Side-chain swaps in a nanobody designed against a Bacteroides protein

The target is a T9SS type A sorting domain-containing protein from Bacteroides, possibly a single domain of it.

Target sequence: MYYYHLQSYQTFNPAKGSTAINCYIPLETVNAYIQIYNTMGGMVLKLPIGTKGQNEIYVDTYKLPNGIYIYSLVTDGRLIDTKRMIIAN

Starting nanobody, numbered sequentially rather than by an antibody scheme: QVQLVESGGGLVQAGGSLRLSCAVSGRTSIIKNNGWFRQAPGKEREFVAGIRVSDGSTYVADSAKGRFTISRDNAKNSVYLQMDSLKPEDTALYYCAAMRFDEDLVLAMMLFYDYWGQGTQVTVSS

Backbone model:
């Protein structure tokens, strides 16, 4: 059984956005997404993950207000893990 | 994997009280948050109260604040909703729900609850 290793961190790569999300996607997975919500439960971003294995997904956070957000890993229609992140541009 | 069974619903006069119970069974170790939701006829299901298993912290919807209290008995794997000062607008089918994610920011978000009971009816008459 794989651990998906979902986590987020601040990045200082201006070409790719201010926040990155790491995860591991099992090789048998058909569809994978990162879904990002505001604290009121509204989805603000849905980011497809096209690659199996280790992934680093850069989030274009410059269009999002600063604050706390929830991000979730979804594979094959199932919520796998859910964590919080802070967006501070 | 996880089953939830609600009890304690019924008919009560306005101003009265009820205590709902939810027995949680199966793989209870994976449950990180518990919640109560309700659905009145013609309305969408809405959050009432939630409790974080790890630290017992609670969150109560504005419509129920000061009147409803959620609690959990860890030894019995049971969740309770004490409902006081009941109003006719509290009439609804009440659902116990459970979540695998230890994130209190999503306690009020129905999407993150994986396990649901069948519901117990609460009817508040004037």
């Amino acid at each position: 059984m794989y651990y998906y290793h979902l986590q987020s961190y601040q990045t200082f790569n201006p070409a790719k956005g201010s926040t990155a999300i790491n995860c591991y996607i099992p090789l048998e997975t058909v569809n994978a997404y990162i879904q990002i919500y505001n604290t009121m439960g509204g989805m603000v971003l849905k980011l497809p993950i096209g690659t199996k294995g280790q992934n680093e997904i850069y989030v274009d956070t410059y269009k999002l207000p600063n604050g706390i957000y929830i991000y979730s890993l979804v594979t094959d229609g199932r919520l796998i893990d859910t964590k919080r992140m802070i967006i501070a541009n | 994997q996880v089953q939830l069974v609600e009890s304690g619903g019924g008919l009560v006069q306005a101003g009265g009280s009820l205590r709902l119970s939810c027995a949680v069974s199966g793989r209870t170790s994976i449950i990180k948050n518990n919640g109560w939701f309700r659905q009145a006829p013609g309305k969408e299901r809405e959050f009432v109260a939630g409790i974080r298993v790890s630290d017992g912290s609670t969150y109560v919807a504005d419509s129920a604040k000061g009147r409803f209290t959620i609690s959990r008995d860890n030894a019995k794997n049971s969740v309770y909703l004490q409902m006081d000062s009941l109003k006719p607008e509290d009439t609804a089918l009440y659902y116990c729900a459970a979540m695998r994610f230890d994130e209190d920011l999503v306690l009020a978000m129905m999407l993150f609850y994986d396990y649901w009971g069948q519901g117990t009816q609460v009817t508040v008459s004037s």

All structures and binding effects are predictions drawn from modelled interfaces, not measurements.

Trial 1. S54K+E103S+V106E is made on the starting design, the first incumbent. S54, in CDR2, has no lasting contact with the target. In CDR3, E103 lies against target R84 and forms a salt bridge with it, while V106 rests on target I70. The variant ranks far worse and cannot be placed reliably on the target. Losing a charge pair and putting a carboxylate beside a hydrophobic residue are both plausible causes.

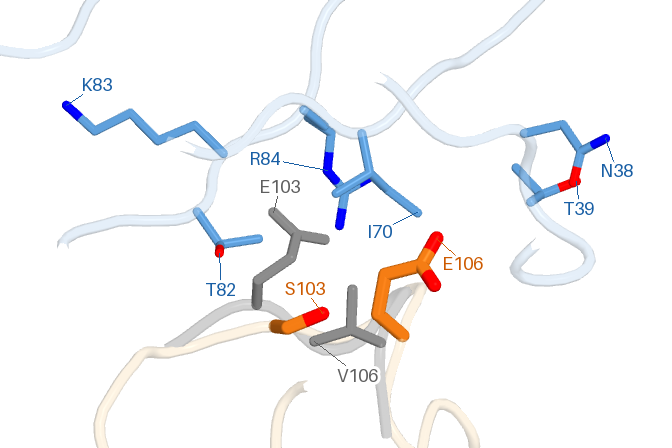
E103S and V106E laid onto the incumbent's pose near target R84 and I70, with old side chains gray, new ones orange and target residues blue. The close-ups each come from a single predicted structure, whose polar contacts are dashed; the text follows the consensus of the predictions, so the two can differ.

Trial 2. F101Y+M109L+F112D alters CDR3 alone. F101 covers the target strand from L79 to T82, M109 meets target T39, G41 and I70, and F112 sits against target Y37, I70, L79 and T82. Predicted binding is greatly reduced, with no dependable model of the complex. An aspartate in place of a ring on this largely nonpolar patch is the likeliest culprit, although the other swaps may contribute.

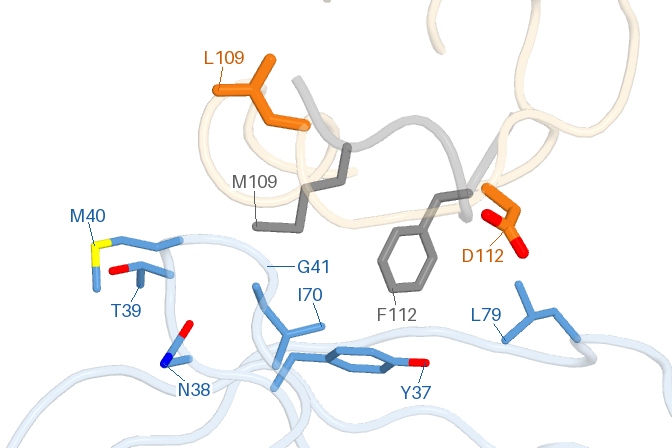
F112D and M109L laid onto the incumbent's pose, with target Y37, T39, G41, I70 and L79.

Trial 3. F101S+D104L+L111T replaces the ring over target L79 to T82, an aspartate salt-bridged to target R84 and a leucine against target Y37. Predicted binding is essentially unchanged, and the incumbent stays. S101 touches target T82 and hydrogen-bonds to its backbone, L104 makes no persistent contact, and T111 only grazes target Y37 and L79. Binder R100 trades its hydrogen bond to the target L79 backbone for contact with I80, and binder M109 leaves target T39 and G41. The new hydrogen bond may offset some losses; in this combination, neither the F101 ring nor the D104 charge is indispensable.

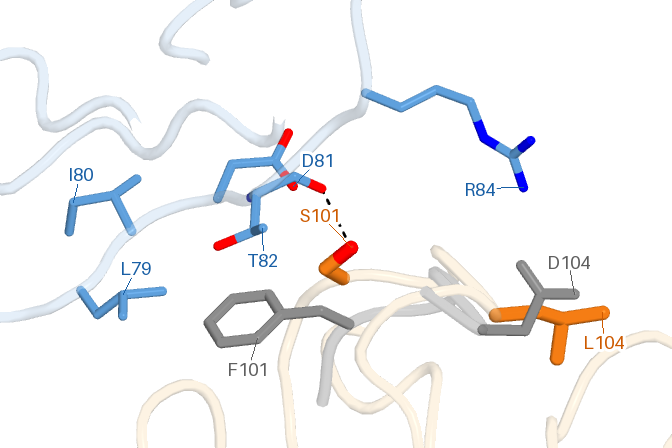
F101S and D104L beside target L79 to T82 and R84.

Trial 4. L105H changes a CDR3 leucine that lies against target R84. The swap is predicted to weaken binding sharply, and the model finds no convincing placement. An arginine has a hydrocarbon stem beneath its charged tip, and a leucine probably fits along it better than a flat, polar ring does.

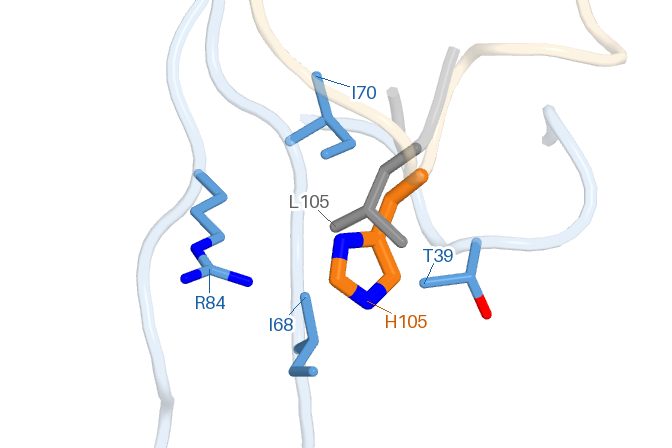
L105H with target R84, I68 and I70.

Trial 5. V106F exchanges the valine on target I70 for an aromatic residue. This design ranks far below the incumbent, and its position on the target is uncertain. Because phenylalanine is also hydrophobic, the result suggests that size and shape matter here, with room for little more than a valine.

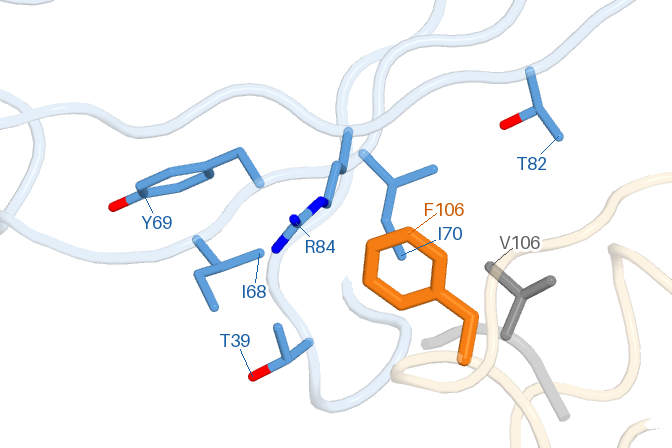
V106F with target I68, I70, T82 and R84.

Trial 6. M109T acts on the methionine that spans target I70 and the loop residues T39 and G41. A large drop in affinity is expected, and no reliable complex emerges. Threonine is short, branched and partly polar, so it probably cannot reach from strand to loop as the flexible methionine does.

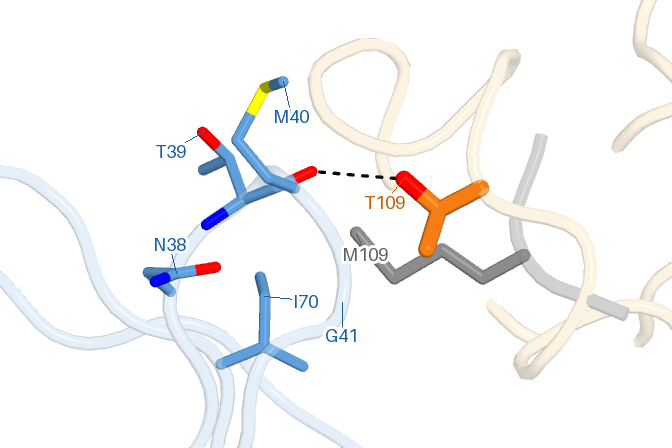
M109T with target I70 and the loop from N38 to G41.

Trial 7. In R100E+M109L+F112R, the first swap reverses the charge of a CDR3 arginine that hydrogen-bonds to the backbone of target L79. The others replace the methionine at target T39, G41 and I70 and the ring at target Y37, I70, L79 and T82. The variant ranks much worse, with its binding mode unresolved. A glutamate side chain cannot donate a hydrogen bond as arginine can, and position 112 again brings a charge to a nonpolar patch. Either could explain the loss, as could the leucine.

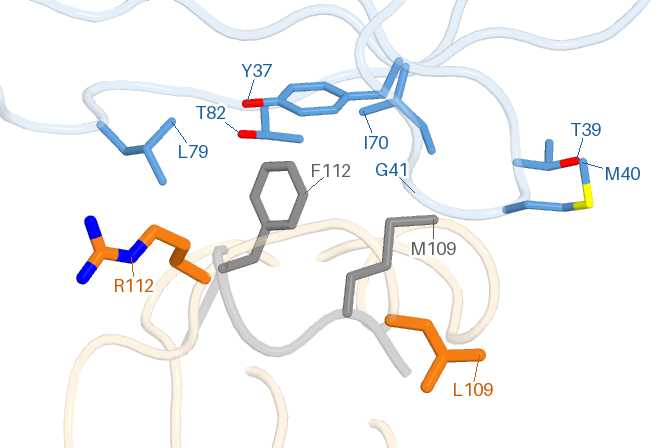
F112R and M109L laid onto the incumbent's pose, with target Y37, G41, I70, L79 and T82.

Trial 8. L105R returns to the leucine alongside target R84. Predicted binding falls steeply, and the nanobody has no well-defined position. As with histidine, the likely problem is the loss of a compact aliphatic contact, perhaps worsened here by repulsion between the two arginines.

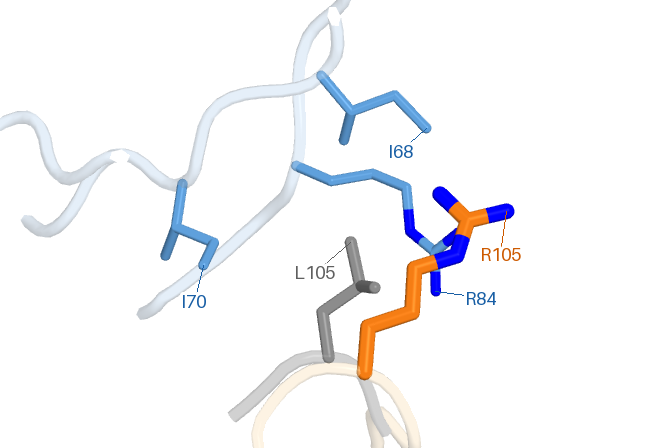
L105R laid onto the incumbent's pose, with target I68, I70 and R84.

Trial 9. L111K replaces the CDR3 leucine that rests on target Y37. Predicted binding is improved, and the variant becomes the incumbent. K111 keeps the Y37 contact and adds a hydrogen bond to the backbone of target G41. Lysine seems to suit both tasks: its methylene chain can lie on the tyrosine ring while its amino group reaches a loop carbonyl.

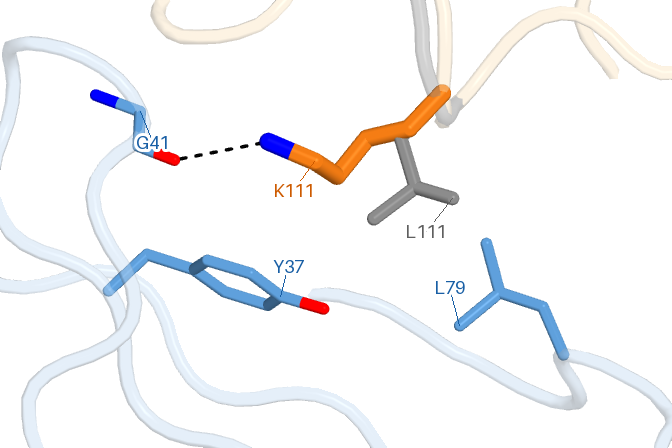
L111K with target Y37, G41 and L79.

Trial 10. R100N+D104N+K111R is built on the L111K design. R100 bonds to the backbone of target L79, D104 pairs with target R84, and K111 engages target Y37 and G41. The set is expected to reduce affinity greatly and yields no trustworthy complex. Asparagine may be too short to stand in for R100, or the broad tip of arginine may fit poorly at 111. The D104 charge is a weaker suspect, since trial 3 tolerated its removal.

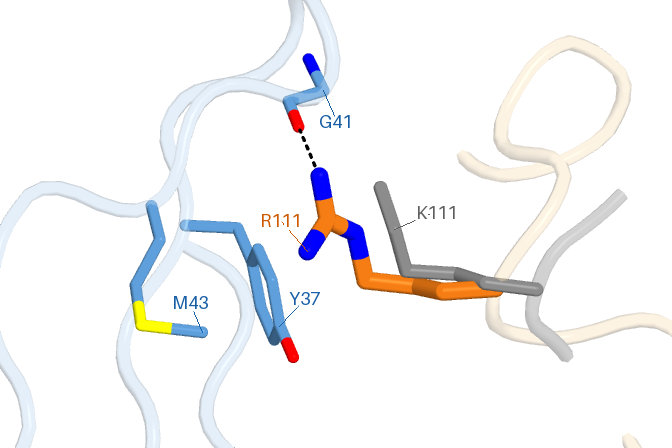
K111R with target Y37, G41 and M43.

Trial 11. D102P+L107I+D114Q changes CDR3 residues that have no sustained contact with the target. The variant ranks better and takes over as incumbent, carrying these swaps forward with L111K. P102 and I107 still make no regular contact, and Q114 just brushes target L79, but binder R100 gains a hydrogen bond to the backbone of target I80. The benefit may be indirect, with proline stiffening the loop or the loss of acidic groups freeing R100 to reposition. No single swap can be credited.

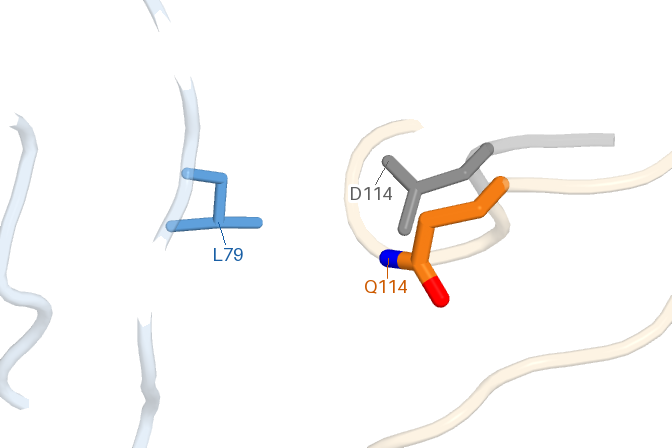
D114Q beside target L79.

Trial 12. R100I+L105F+F112M replaces the arginine now bonded to the backbones of target L79 and I80, the leucine against target R84, and the ring on target Y37, L79 and T82. Together the swaps are predicted to weaken binding severely, leaving the docking uncertain. Isoleucine has no side-chain donor, phenylalanine may be too bulky at 105, and methionine lacks a flat face at 112, so the cause could lie with any of them.

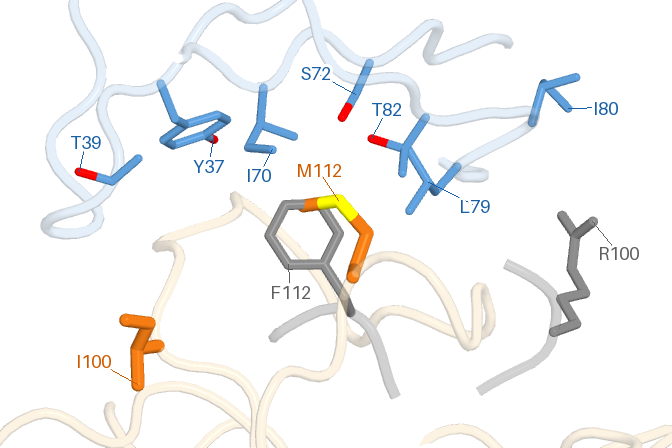
F112M and R100I with target Y37, I70, L79, I80 and T82.

Trial 13. F101H+D104Q+F112S alters the ring over target L79 to T82, the aspartate paired with target R84, and the ring on target Y37, L79 and T82. The incumbent ranks far ahead of this variant, for which no credible placement is found. Positions 101 and 104 accepted other replacements in trial 3, so suspicion falls mainly on the small, polar serine at 112, though it is not tested alone.

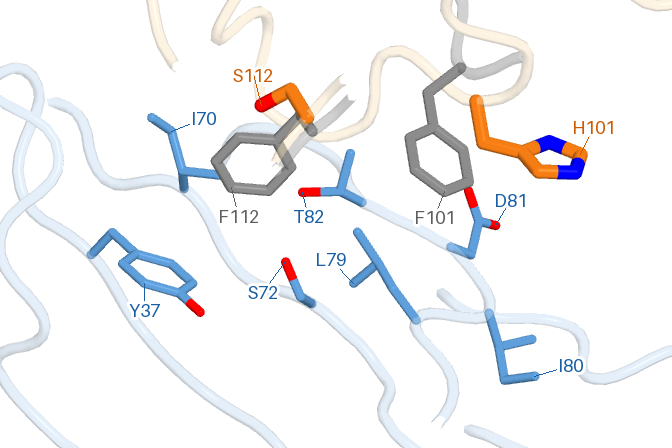
F101H and F112S laid onto the incumbent's pose, with target Y37, I70 and L79 to T82.

Trial 14. D55S+E103D+A108L combines swaps at D55 in CDR2 and A108 in CDR3, neither in regular contact with the target, with a shortening of E103. In the incumbent, that glutamate lies against target R84, forms a salt bridge with it and hydrogen-bonds to its backbone. Predicted binding is much reduced, and the complex is poorly defined. Shortening E103 is the most direct explanation, but the other swaps could disturb the loops.

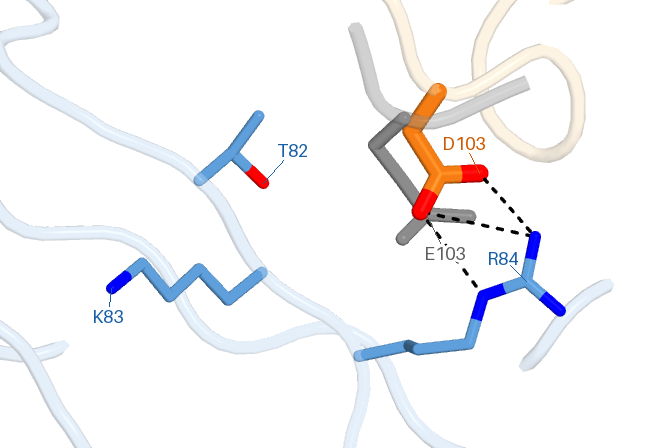
E103D with target T82, K83 and R84.

Trial 15. F101Y+L105Y+K111S puts hydroxyl-bearing residues where the incumbent touches target L79 to T82, R84, and Y37 and G41, respectively. Affinity is expected to fall a long way, and the model settles on no clear arrangement. Serine is probably too short to reach G41, and a tyrosine at 105 fits the pattern of poorly tolerated rings there. The share of F101Y is unknown.

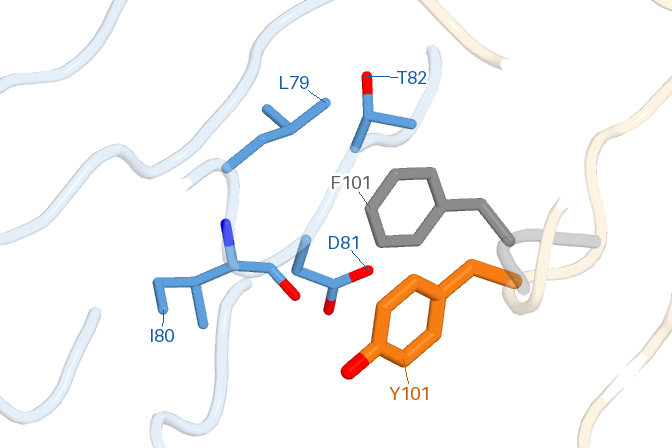
F101Y laid onto the incumbent's pose, with target L79 to T82.

Trial 16. E103D, on its own, removes one methylene from the glutamate that engages both the side chain and the backbone of target R84. The design ranks far worse. D103 still touches R84 and keeps the salt bridge, but the backbone hydrogen bond is gone. Charge alone thus appears insufficient, and the reach of glutamate seems to matter. This swap could by itself account for trial 14.

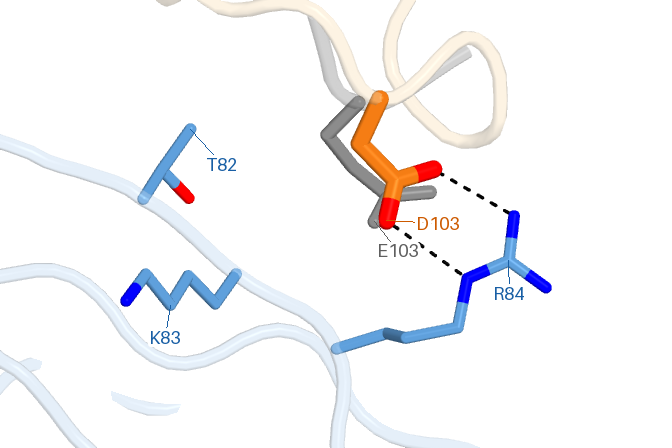
E103D as a lone swap, with target T82, K83 and R84.

Trial 17. F101L+M109L+K111H replaces the ring over target L79 to T82, the methionine now on target G41 and I70, and the lysine at target Y37 and G41. Predicted binding is heavily reduced, with no secure placement on the target. Histidine probably lacks the reach of lysine, and branched leucine may fit less well than methionine. M109L appears only in variants that rank far worse, but never alone, so its role is unsettled.

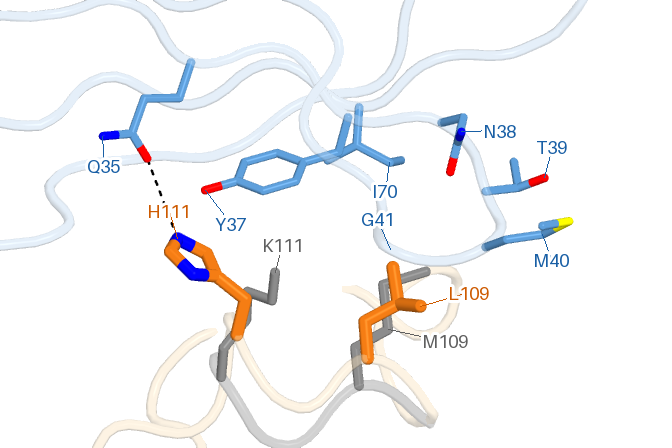
M109L and K111H with target Y37, T39, G41 and I70.

The best design overall is that of trial 11, carrying D102P+L107I+L111K+D114Q. It ranks far better than the start, although its predicted interface is only moderately confident.

Final sequence: QVQLVESGGGLVQAGGSLRLSCAVSGRTSIIKNNGWFRQAPGKEREFVAGIRVSDGSTYVADSAKGRFTISRDNAKNSVYLQMDSLKPEDTALYYCAAMRFPEDLVIAMMKFYQYWGQGTQVTVSS

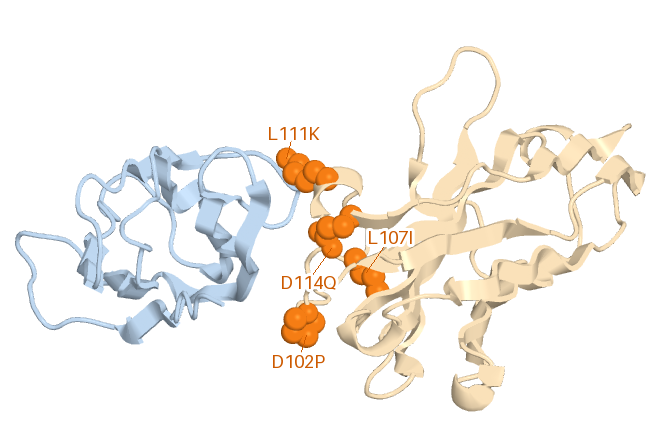
The whole final complex, with the target pale blue, the binder pale orange and the side chains that differ from the start as orange spheres.

The predictions favor a CDR3 that covers the target's nonpolar strand residues and makes well-placed polar contacts around them. At target R84, they favor a glutamate at binder position 103, long enough to engage side chain and backbone, and a leucine at 105. At target I70, they favor a small hydrophobic valine at 106 and a flexible methionine at 109. At target Y37 and G41, a lysine at 111, able both to lie on the ring and to bond to the backbone, is preferred to leucine.

The evidence for R100, which bonds to the backbones of target L79 and I80, and for F112, on target Y37, L79 and T82, comes only from combined swaps, but every variant replacing either ranks far worse. F101 and D104 also contribute contacts, yet can be replaced in at least one combination without a clear cost. Loop positions with little or no target contact are worth varying, since they may help to position the others. The predictions argue against a shortened acid at 103, rings or positive charge at 105, extra bulk at 106, a short polar residue at 109 and, less certainly, charged or small polar side chains at 112.